# Substitutions in an antibody Fv modelled against a Bacillota ferredoxin domain

The starting design was an antibody Fv placed against a helical face of a (2Fe-2S) ferredoxin domain-containing protein from Bacillota. All structures, and the effect of every sequence change, were inferred by computation rather than measured.

Target: MKIAICTGSKCTFYGSSHIIESLEDLQESMQTMEGIRDDFVLEIELLPCEGHCKGDEKVAPLVYVDGEAVPMATGPMIMERVLNEAMRID

Starting design: VH: QVQLVQSGAEVKKPGASVKVSCKASGYTSTSQVIHWVRQAPGQGLEWMGWIMFHNGLTNFAQIFQGRVTLTRDTSISTAYMDLNRLKSDDTAVYYCARPLQEYVGSTRIPEAVWGAGTTVTVSS VL: DIQMTQSPSSLSASVGDRVTITCQASQDIGTSVNWYQQQPGKAPKLLIYDTSKLVTGVPSRFSGSGSGTDFTFTISSLQPEDIGTYYCQQIYKGETFGGGTKLEIK

Backbone model:
């Protein structure tokens, strides 16, 4: 699972730094958490701003979950997506 | 309340370096971002860059790349701005600022804080 | 780089006057504009963020509007304590301040 987080000034102003910290803390916590799939890998990538959040405050902060854009992202929102995938039973 | 406390005034010669500190006191979080802005005598505000506290990620204004270094020490809630190869036109008041958005848990709290500034004088 | 052209560079007005300051961005920046007040001898203070949102505790006589490239800051009824220099700031890509508007009271 790959999470890419915009680190442009606008996204940073709207709290991307909190999302980054939350995911890094979650990644560390999952090392000792029960119920995590053996094959689960979380990759966190920090991206420069690509301009996708321009023109509307309702886009920032922008996060991509496996390439899917998630506008107005929050730490809890993205952590839920990660845990749902990490604990998914096929 | 959050306060940003900056180090004292500095007098430097051309070619030297200066390190300005900015300590966050009161409620603080490692997700905070510290901006650096300077103002030459009688002139406007000039953005220098920012640093994210938790991971040390930085962004700089193009004109300062290669001359400015931003660092932090999370154990004492302090950010640092180093400017090297000082010139007389680097004489300015240097401000640190925390932008509007701060988090307490998952709740966004709008708060903007500026330090009082650090005067750096560069003279031959 | 995104340039912010601020007008006027200085302004003199009487208590009670409506004051208008403008900024023009060199490209479309949506609503990514902040406004600051700097009183003499003091650090800048954020008044307005995201073009029109008033910071908590800032008097309601201050307002902002605009989008894209053209932005306006307004003081509806000038007070003696409003003396100082006002700056716009873009945060769309990097950060850029306008040149400032020095406001004097007659």
């Amino acid at each position: 699972m790959k999470i890419a987080i915009c680190t442009g000034s606008k996204c940073t102003f709207y709290g991307s730094s909190h999302i980054i910290e939350s995911l890094e803390d979650l990644q560390e916590s999952m090392q000792t958490m029960e119920g995590i799939r053996d094959d689960f890998v979380l990759e966190i990538e920090l991206l420069p701003c690509e301009g996708h959040c321009k023109g509307d405050e309702k886009v920032a902060p922008l996060v991509y979950v496996d390439g899917e854009a998630v506008p107005m992202a929050t730490g809890p929102m993205i952590m839920e997506r990660v845990l749902n995938e990490a604990m998914r039973i096929d | 309340q959050v306060q940003l406390v900056q180090s004292g005034a500095e007098v430097k010669k051309p070619g030297a370096s200066v390190k300005v500190s900015c300590k966050a006191s009161g409620y603080t979080s490692t997700s905070q971002v510290i901006h650096w802005v300077r103002q030459a005598p009688g002139q406007g505000l000039e953005w220098m860059g920012w640093i994210m506290f938790h991971n040390g990620l930085t962004n700089f204004a193009q004109i300062f790349q290669g001359r400015v270094t931003l660092t932090r020490d999370t154990s004492i809630s302090t950010a640092y701005m180093d400017l090297n190869r000082l010139k007389s036109d680097d004489t300015a008041v240097y401000y640190c600022a925390r932008p509007l958005q701060e988090y307490v848990g998952s709740t966004r709290i709008p708060e903007a804080v500026w330090g009082a500034g650090t005067t750096v004088t560069v003279s031959s | 780089d995104i340039q912010m052209t601020q007008s006027p560079s200085s302004l003199s007005a009487s208590v009670g006057d409506r004051v208008t300051i403008t900024c023009q961005a060199s490209q479309d920046i949506g609503t990514s504009v902040n406004w600051y007040q700097q009183q003499p001898g003091k650090a800048p203070k954020l008044l307005i963020y995201d073009t029109s949102k008033l910071v908590t505790g800032v008097p309601s006589r201050f307002s902002g509007s605009g989008s894209g490239t053209d932005f306006t800051f307004t003081i509806s009824s000038l007070q003696p304590e409003d003396i100082g220099t006002y700056y716009c700031q873009q945060i769309y890509k990097g950060e850029t301040f306008g040149g400032g508007t020095k406001l004097e009271i007659k």

Numbering runs sequentially along each chain, and binder residues are marked VH or VL. VH CDR-H1 and CDR-H2 lay against target T7, T12, S17, H18, I20 and E21, while CDR-H3 covered target F13 and Y14. VL CDR-L3 hydrogen-bonded to target S9 and K10.

## Variant 1: VH L57V and VH L100M

This pair was predicted to be neutral and was not kept. The shorter VH V57 left target T7, which VH W50 picked up, and VH M100 lay against target F13 as the leucine had.

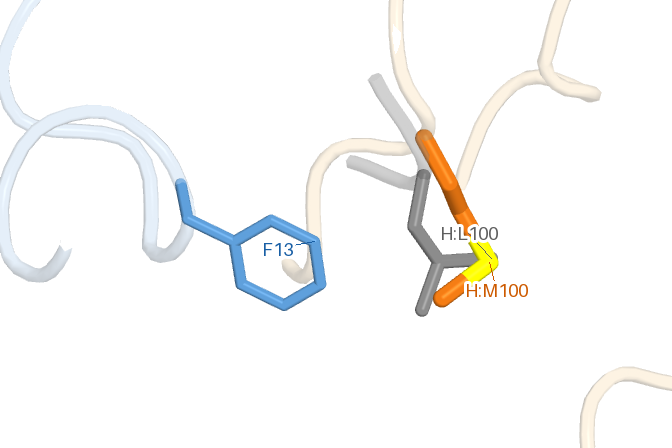
VH L100M beside target F13, with the old side chain gray, the new one orange and target residues blue. Dashes in these pictures mark polar contacts in a single prediction; the text goes by what most predictions agree on, which may be fewer bonds.

## Variant 2: VH H54N and VL I91R

The modelled interaction became far weaker, with no reliable placement of the Fv. VH H54 had rested on target S17, I20 and E21. VL I91 had contacted target K10 and F13, so arginine there may have put positive charge beside a lysine, though either substitution could have been responsible.

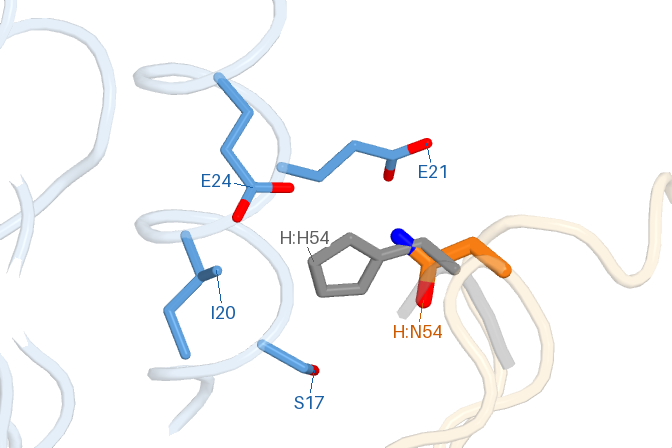
VH H54N laid onto the earlier design's pose, with target S17, I20, E21 and E24.

## Variant 3: VH S31G and VH P110I

This variant was predicted to bind more tightly and became the running best. VH G31 gave up serine's packing on target H18 and E21 but kept the backbone hydrogen bonds to target S17 and E21. VH I110 reached target F13 and Y14, where proline had made no lasting contact. Hydrophobic cover for those rings is a plausible source of the gain, although neither substitution was tested alone.

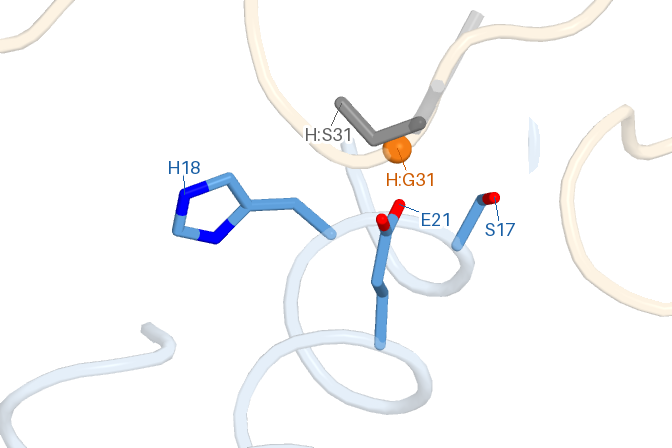
VH S31G with target S17, H18 and E21.

## Variant 4: VH N55D and VL N34T

These substitutions were predicted to be strongly deleterious, and no dependable pose emerged. VH N55 had only grazed target I20 and L46, and VL N34 had grazed target F13 and Y14. Aspartate may have been poorly suited to its hydrophobic neighbours, but such light contacts did not explain so large a loss.

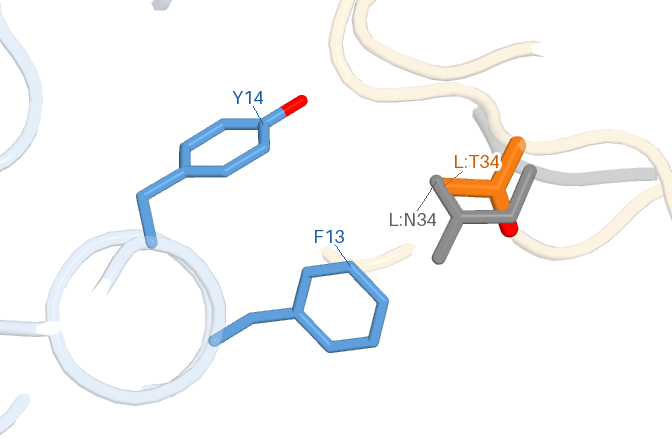
VL N34T with target F13 and Y14.

## Variant 5: VH R108G and VL S32N

The modelled interaction weakened, so the running best stood. VL N32 kept serine's hydrogen bond to target K10 and added packing there. Glycine at VH 108 removed the side chain that had lain against target Y14, which seemed the likelier cost.

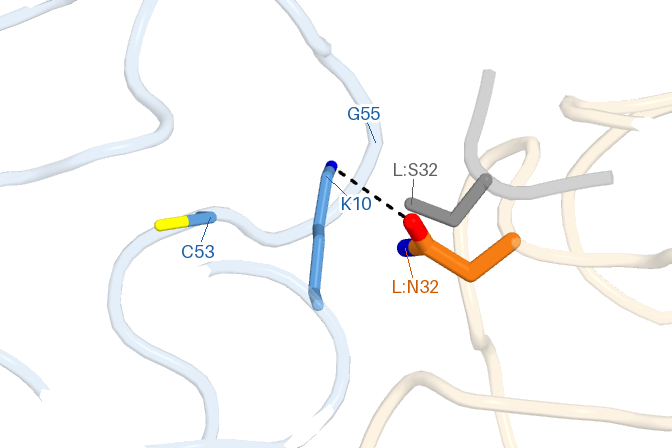
VL S32N with target K10, C53 and G55.

## Variant 6: VH L100V and VH R108L

The pair was predicted to be beneficial, and both substitutions were carried forward. VH L108 preserved the packing on target Y14 without arginine's charge, and VL Y49 gained contact with target F13. VH 100 had no steady target contact before or after. Leucine may have suited the aromatic surface better, though an indirect effect of valine on the loop remained possible.

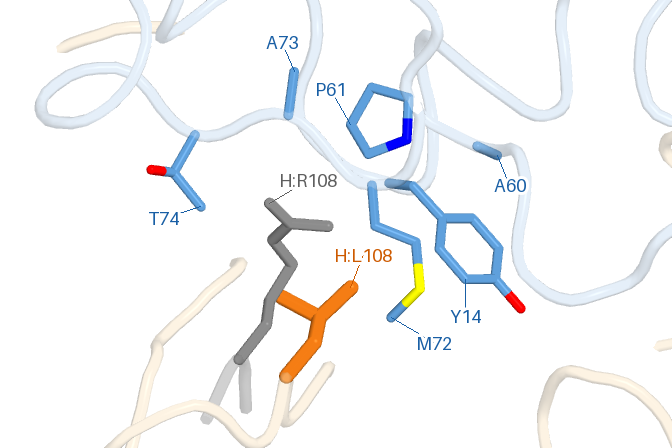
VH R108L with target Y14, P61, M72 and T74.

## Variant 7: VH N55D and VH L108I

Predicted binding fell sharply, leaving no trustworthy pose. VH N55 had skimmed target I20 and L46, and VH L108 had lain on target Y14. This second collapse with VH N55D made the aspartate the main suspect, perhaps because target E21 and E24 make that helix face acidic. An effect of isoleucine's different branching could not be excluded.

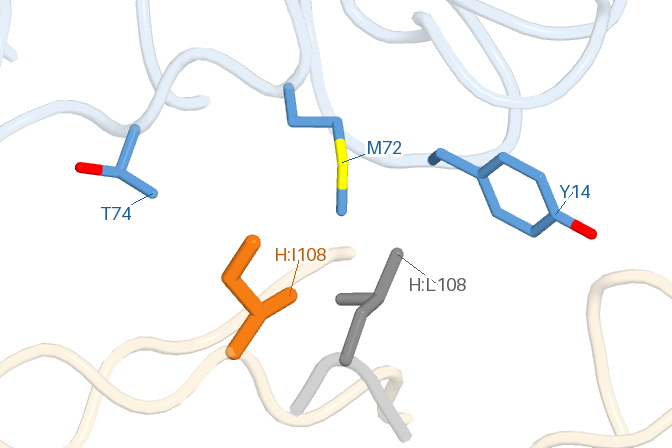
VH L108I with target Y14, M72 and T74.

## Variant 8: VL S52D

The substitution was predicted to be neutral and was dropped. Neither residue made steady contact with the target, which probably explains why the charge was tolerated.

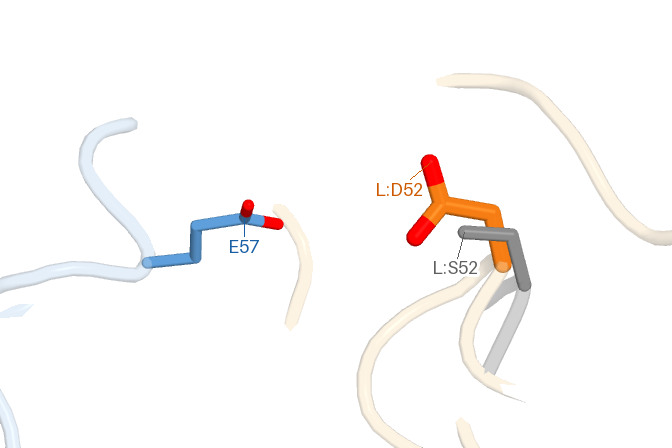
VL S52D near target E57.

## Variant 9: VH Q32F and VH L108F

Predicted binding stayed about level, leaving the running best in place. VH F108 lay on target Y14 as leucine had, while VH F32 brushed target S17 and H18 instead of E21. New hydrogen bonds from VH T30 and G31 brought no net gain, and VH Q101 lost its packing on target F13.

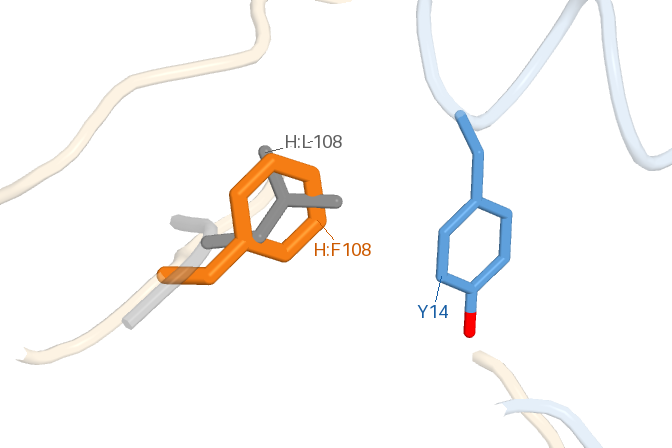
VH L108F beside target Y14.

## Variant 10: VH M52T and VH Q101Y

This variant was predicted to bind far more weakly. VH M52 had spanned target T7, T12, S17 and I20, whereas threonine reached only S17. VH Y101 still hydrogen-bonded to the target backbone but lost glutamine's hydrogen bond and packing with target H18. Either loss could have mattered, and new hydrogen bonds to target S9 did not compensate.

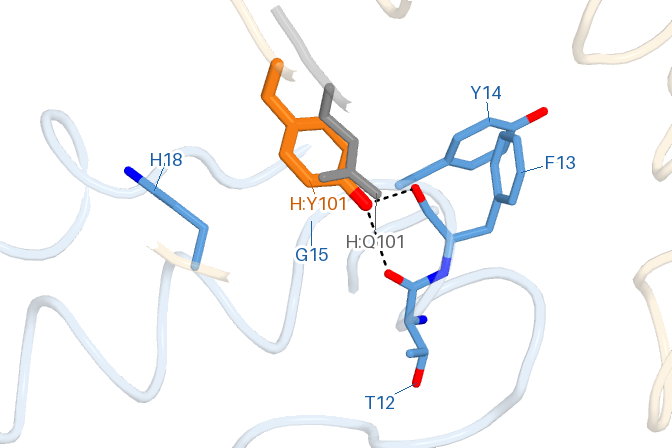
VH Q101Y with target T12, F13, Y14, G15 and H18.

## Variant 11: VH Y103F

The modelled interaction was essentially unchanged, and tyrosine stayed. Both rings rested on target T74, suggesting that the hydroxyl contributed little.

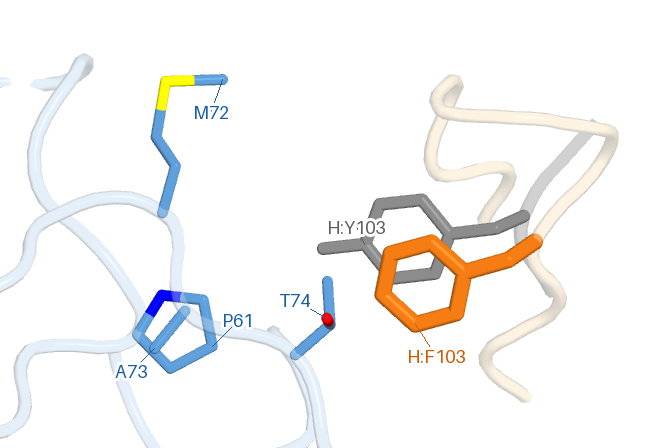
VH Y103F with target P61, M72, A73 and T74.

## Variant 12: VH Q32A

The modelled interaction grew stronger, making this the running best. Glutamine had only grazed target E21, and alanine made no steady contact, but VH Q101 gained a hydrogen bond to the backbone of target T12. The benefit was therefore probably indirect, perhaps through how the neighbouring loops settled.

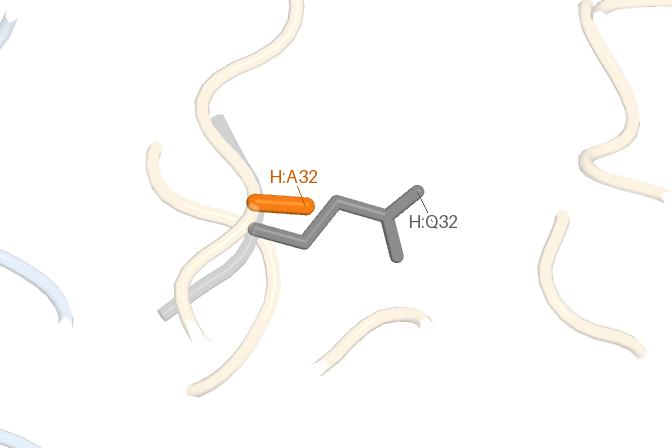
VH Q32A, with no target residue close enough to be drawn.

## Variant 13: VL T51A and VL E95D

These were predicted to be neutral together and were not retained. VL D95 hydrogen-bonded to target S9, which glutamate had only brushed, while VH M52 lost contact with target T7. VL 51 remained outside the interface.

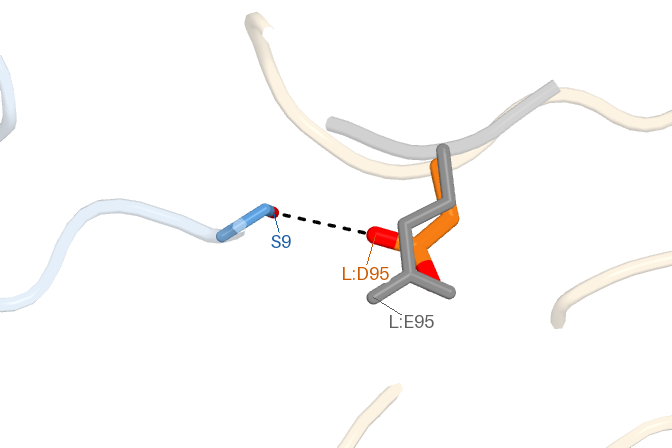
VL E95D beside target S9.

## Variant 14: VH V104I and VL E95D

Predicted binding hardly moved, and the running best stood. Neither valine nor isoleucine at VH 104 engaged the target steadily. VL D95 again hydrogen-bonded to target S9 without benefit, perhaps because water could satisfy that serine equally well.

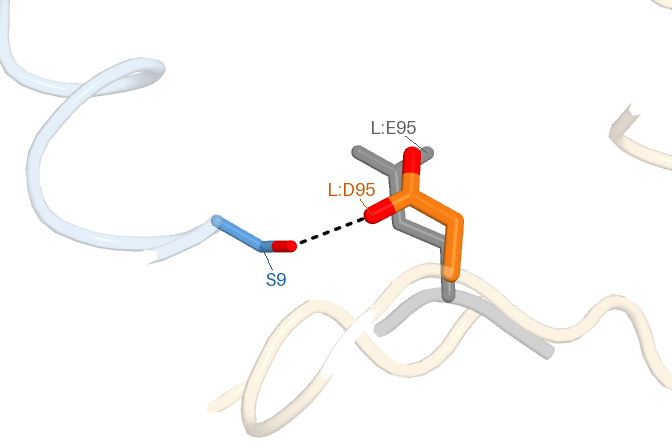
VL E95D with target S9.

## Variant 15: VL S32Y and VL D50L

The variant was predicted to bind more weakly. VL S32 had only skimmed target K10 and G55, whereas tyrosine reached target K10, Y14, E57 and A60. VL L50 still contacted target Y14 but lost aspartate's salt bridge to target K10. Hydrogen bonds from VH Q101 to target H18 and from VL G94 to target S9 also disappeared. The added surface apparently did not repay these polar losses.

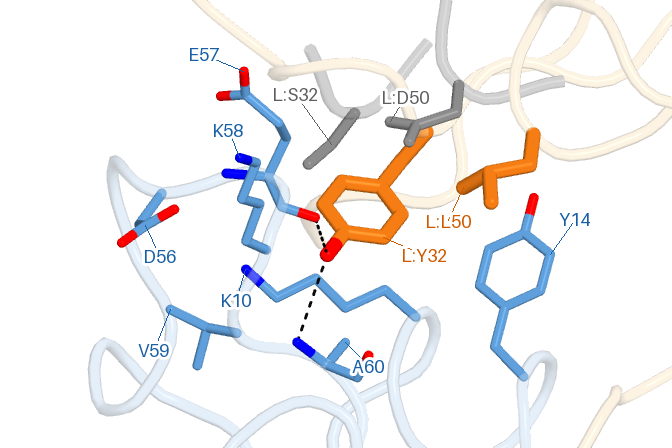
VL S32Y and VL D50L with target K10, Y14, E57 and A60.

## Variant 16: VH G31F and VL S32R

The pair was predicted to be strongly deleterious, with no credible pose. VH G31 had held its backbone against target S17 and E21, where a phenyl ring may not have fitted. Arginine at VL 32 would have brought like charge near target K10. Either could have disrupted the complex.

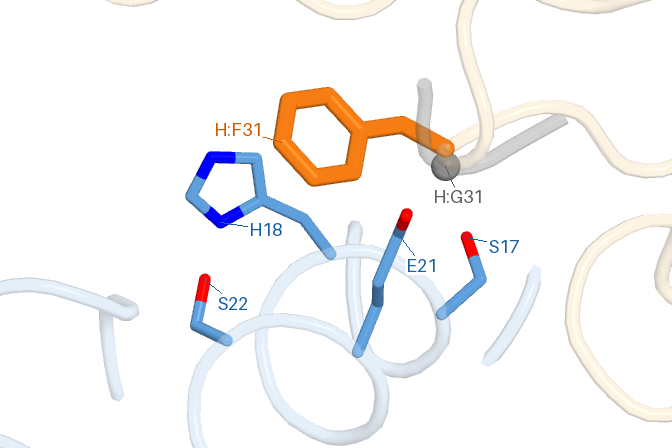
VH G31F with target S17, H18, E21 and S22.

## The final design

Variant 12 was the best overall, carrying VH S31G, Q32A, L100V, R108L and P110I with VL unchanged. It was predicted to bind far more tightly than the start, with moderate confidence in the modelled interface.

Final design: VH: QVQLVQSGAEVKKPGASVKVSCKASGYTSTGAVIHWVRQAPGQGLEWMGWIMFHNGLTNFAQIFQGRVTLTRDTSISTAYMDLNRLKSDDTAVYYCARPVQEYVGSTLIIEAVWGAGTTVTVSS VL: DIQMTQSPSSLSASVGDRVTITCQASQDIGTSVNWYQQQPGKAPKLLIYDTSKLVTGVPSRFSGSGSGTDFTFTISSLQPEDIGTYYCQQIYKGETFGGGTKLEIK

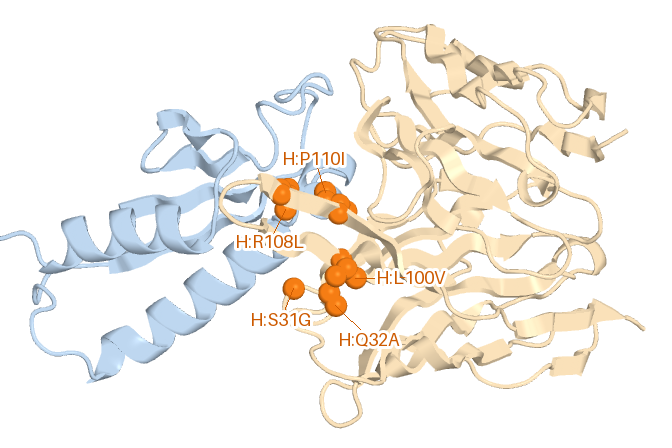
The whole final complex, with the target pale blue, the binder pale orange and side chains that differ from the start as orange spheres.

## What this target wants from a binder

The predictions favored hydrophobic cover for target F13 and Y14, supplied by VH P99, L108 and I110 with VL L46, Y49 and I91. Along the helix carrying target S17 to E24, they favored glycine at VH 31 bonding through its backbone, a long nonpolar VH M52, and VH H54. Alanine at VH 32 was the only improvement traced to a single substitution.

The favored polar anchors were VH Q101, reaching target H18 and the T12 and F13 backbone, and VL D50, pairing with target K10. The backbones of VL I91 and G94 held target K10 and S9.

The predictions argued against aspartate at VH 55, arginine near target K10, bulk at VH 31 or VL 32, and truncating VH 52 or 108. Each of these cautions came from paired substitutions and remains an inference. Extra contacts alone did not reliably strengthen the modelled interaction.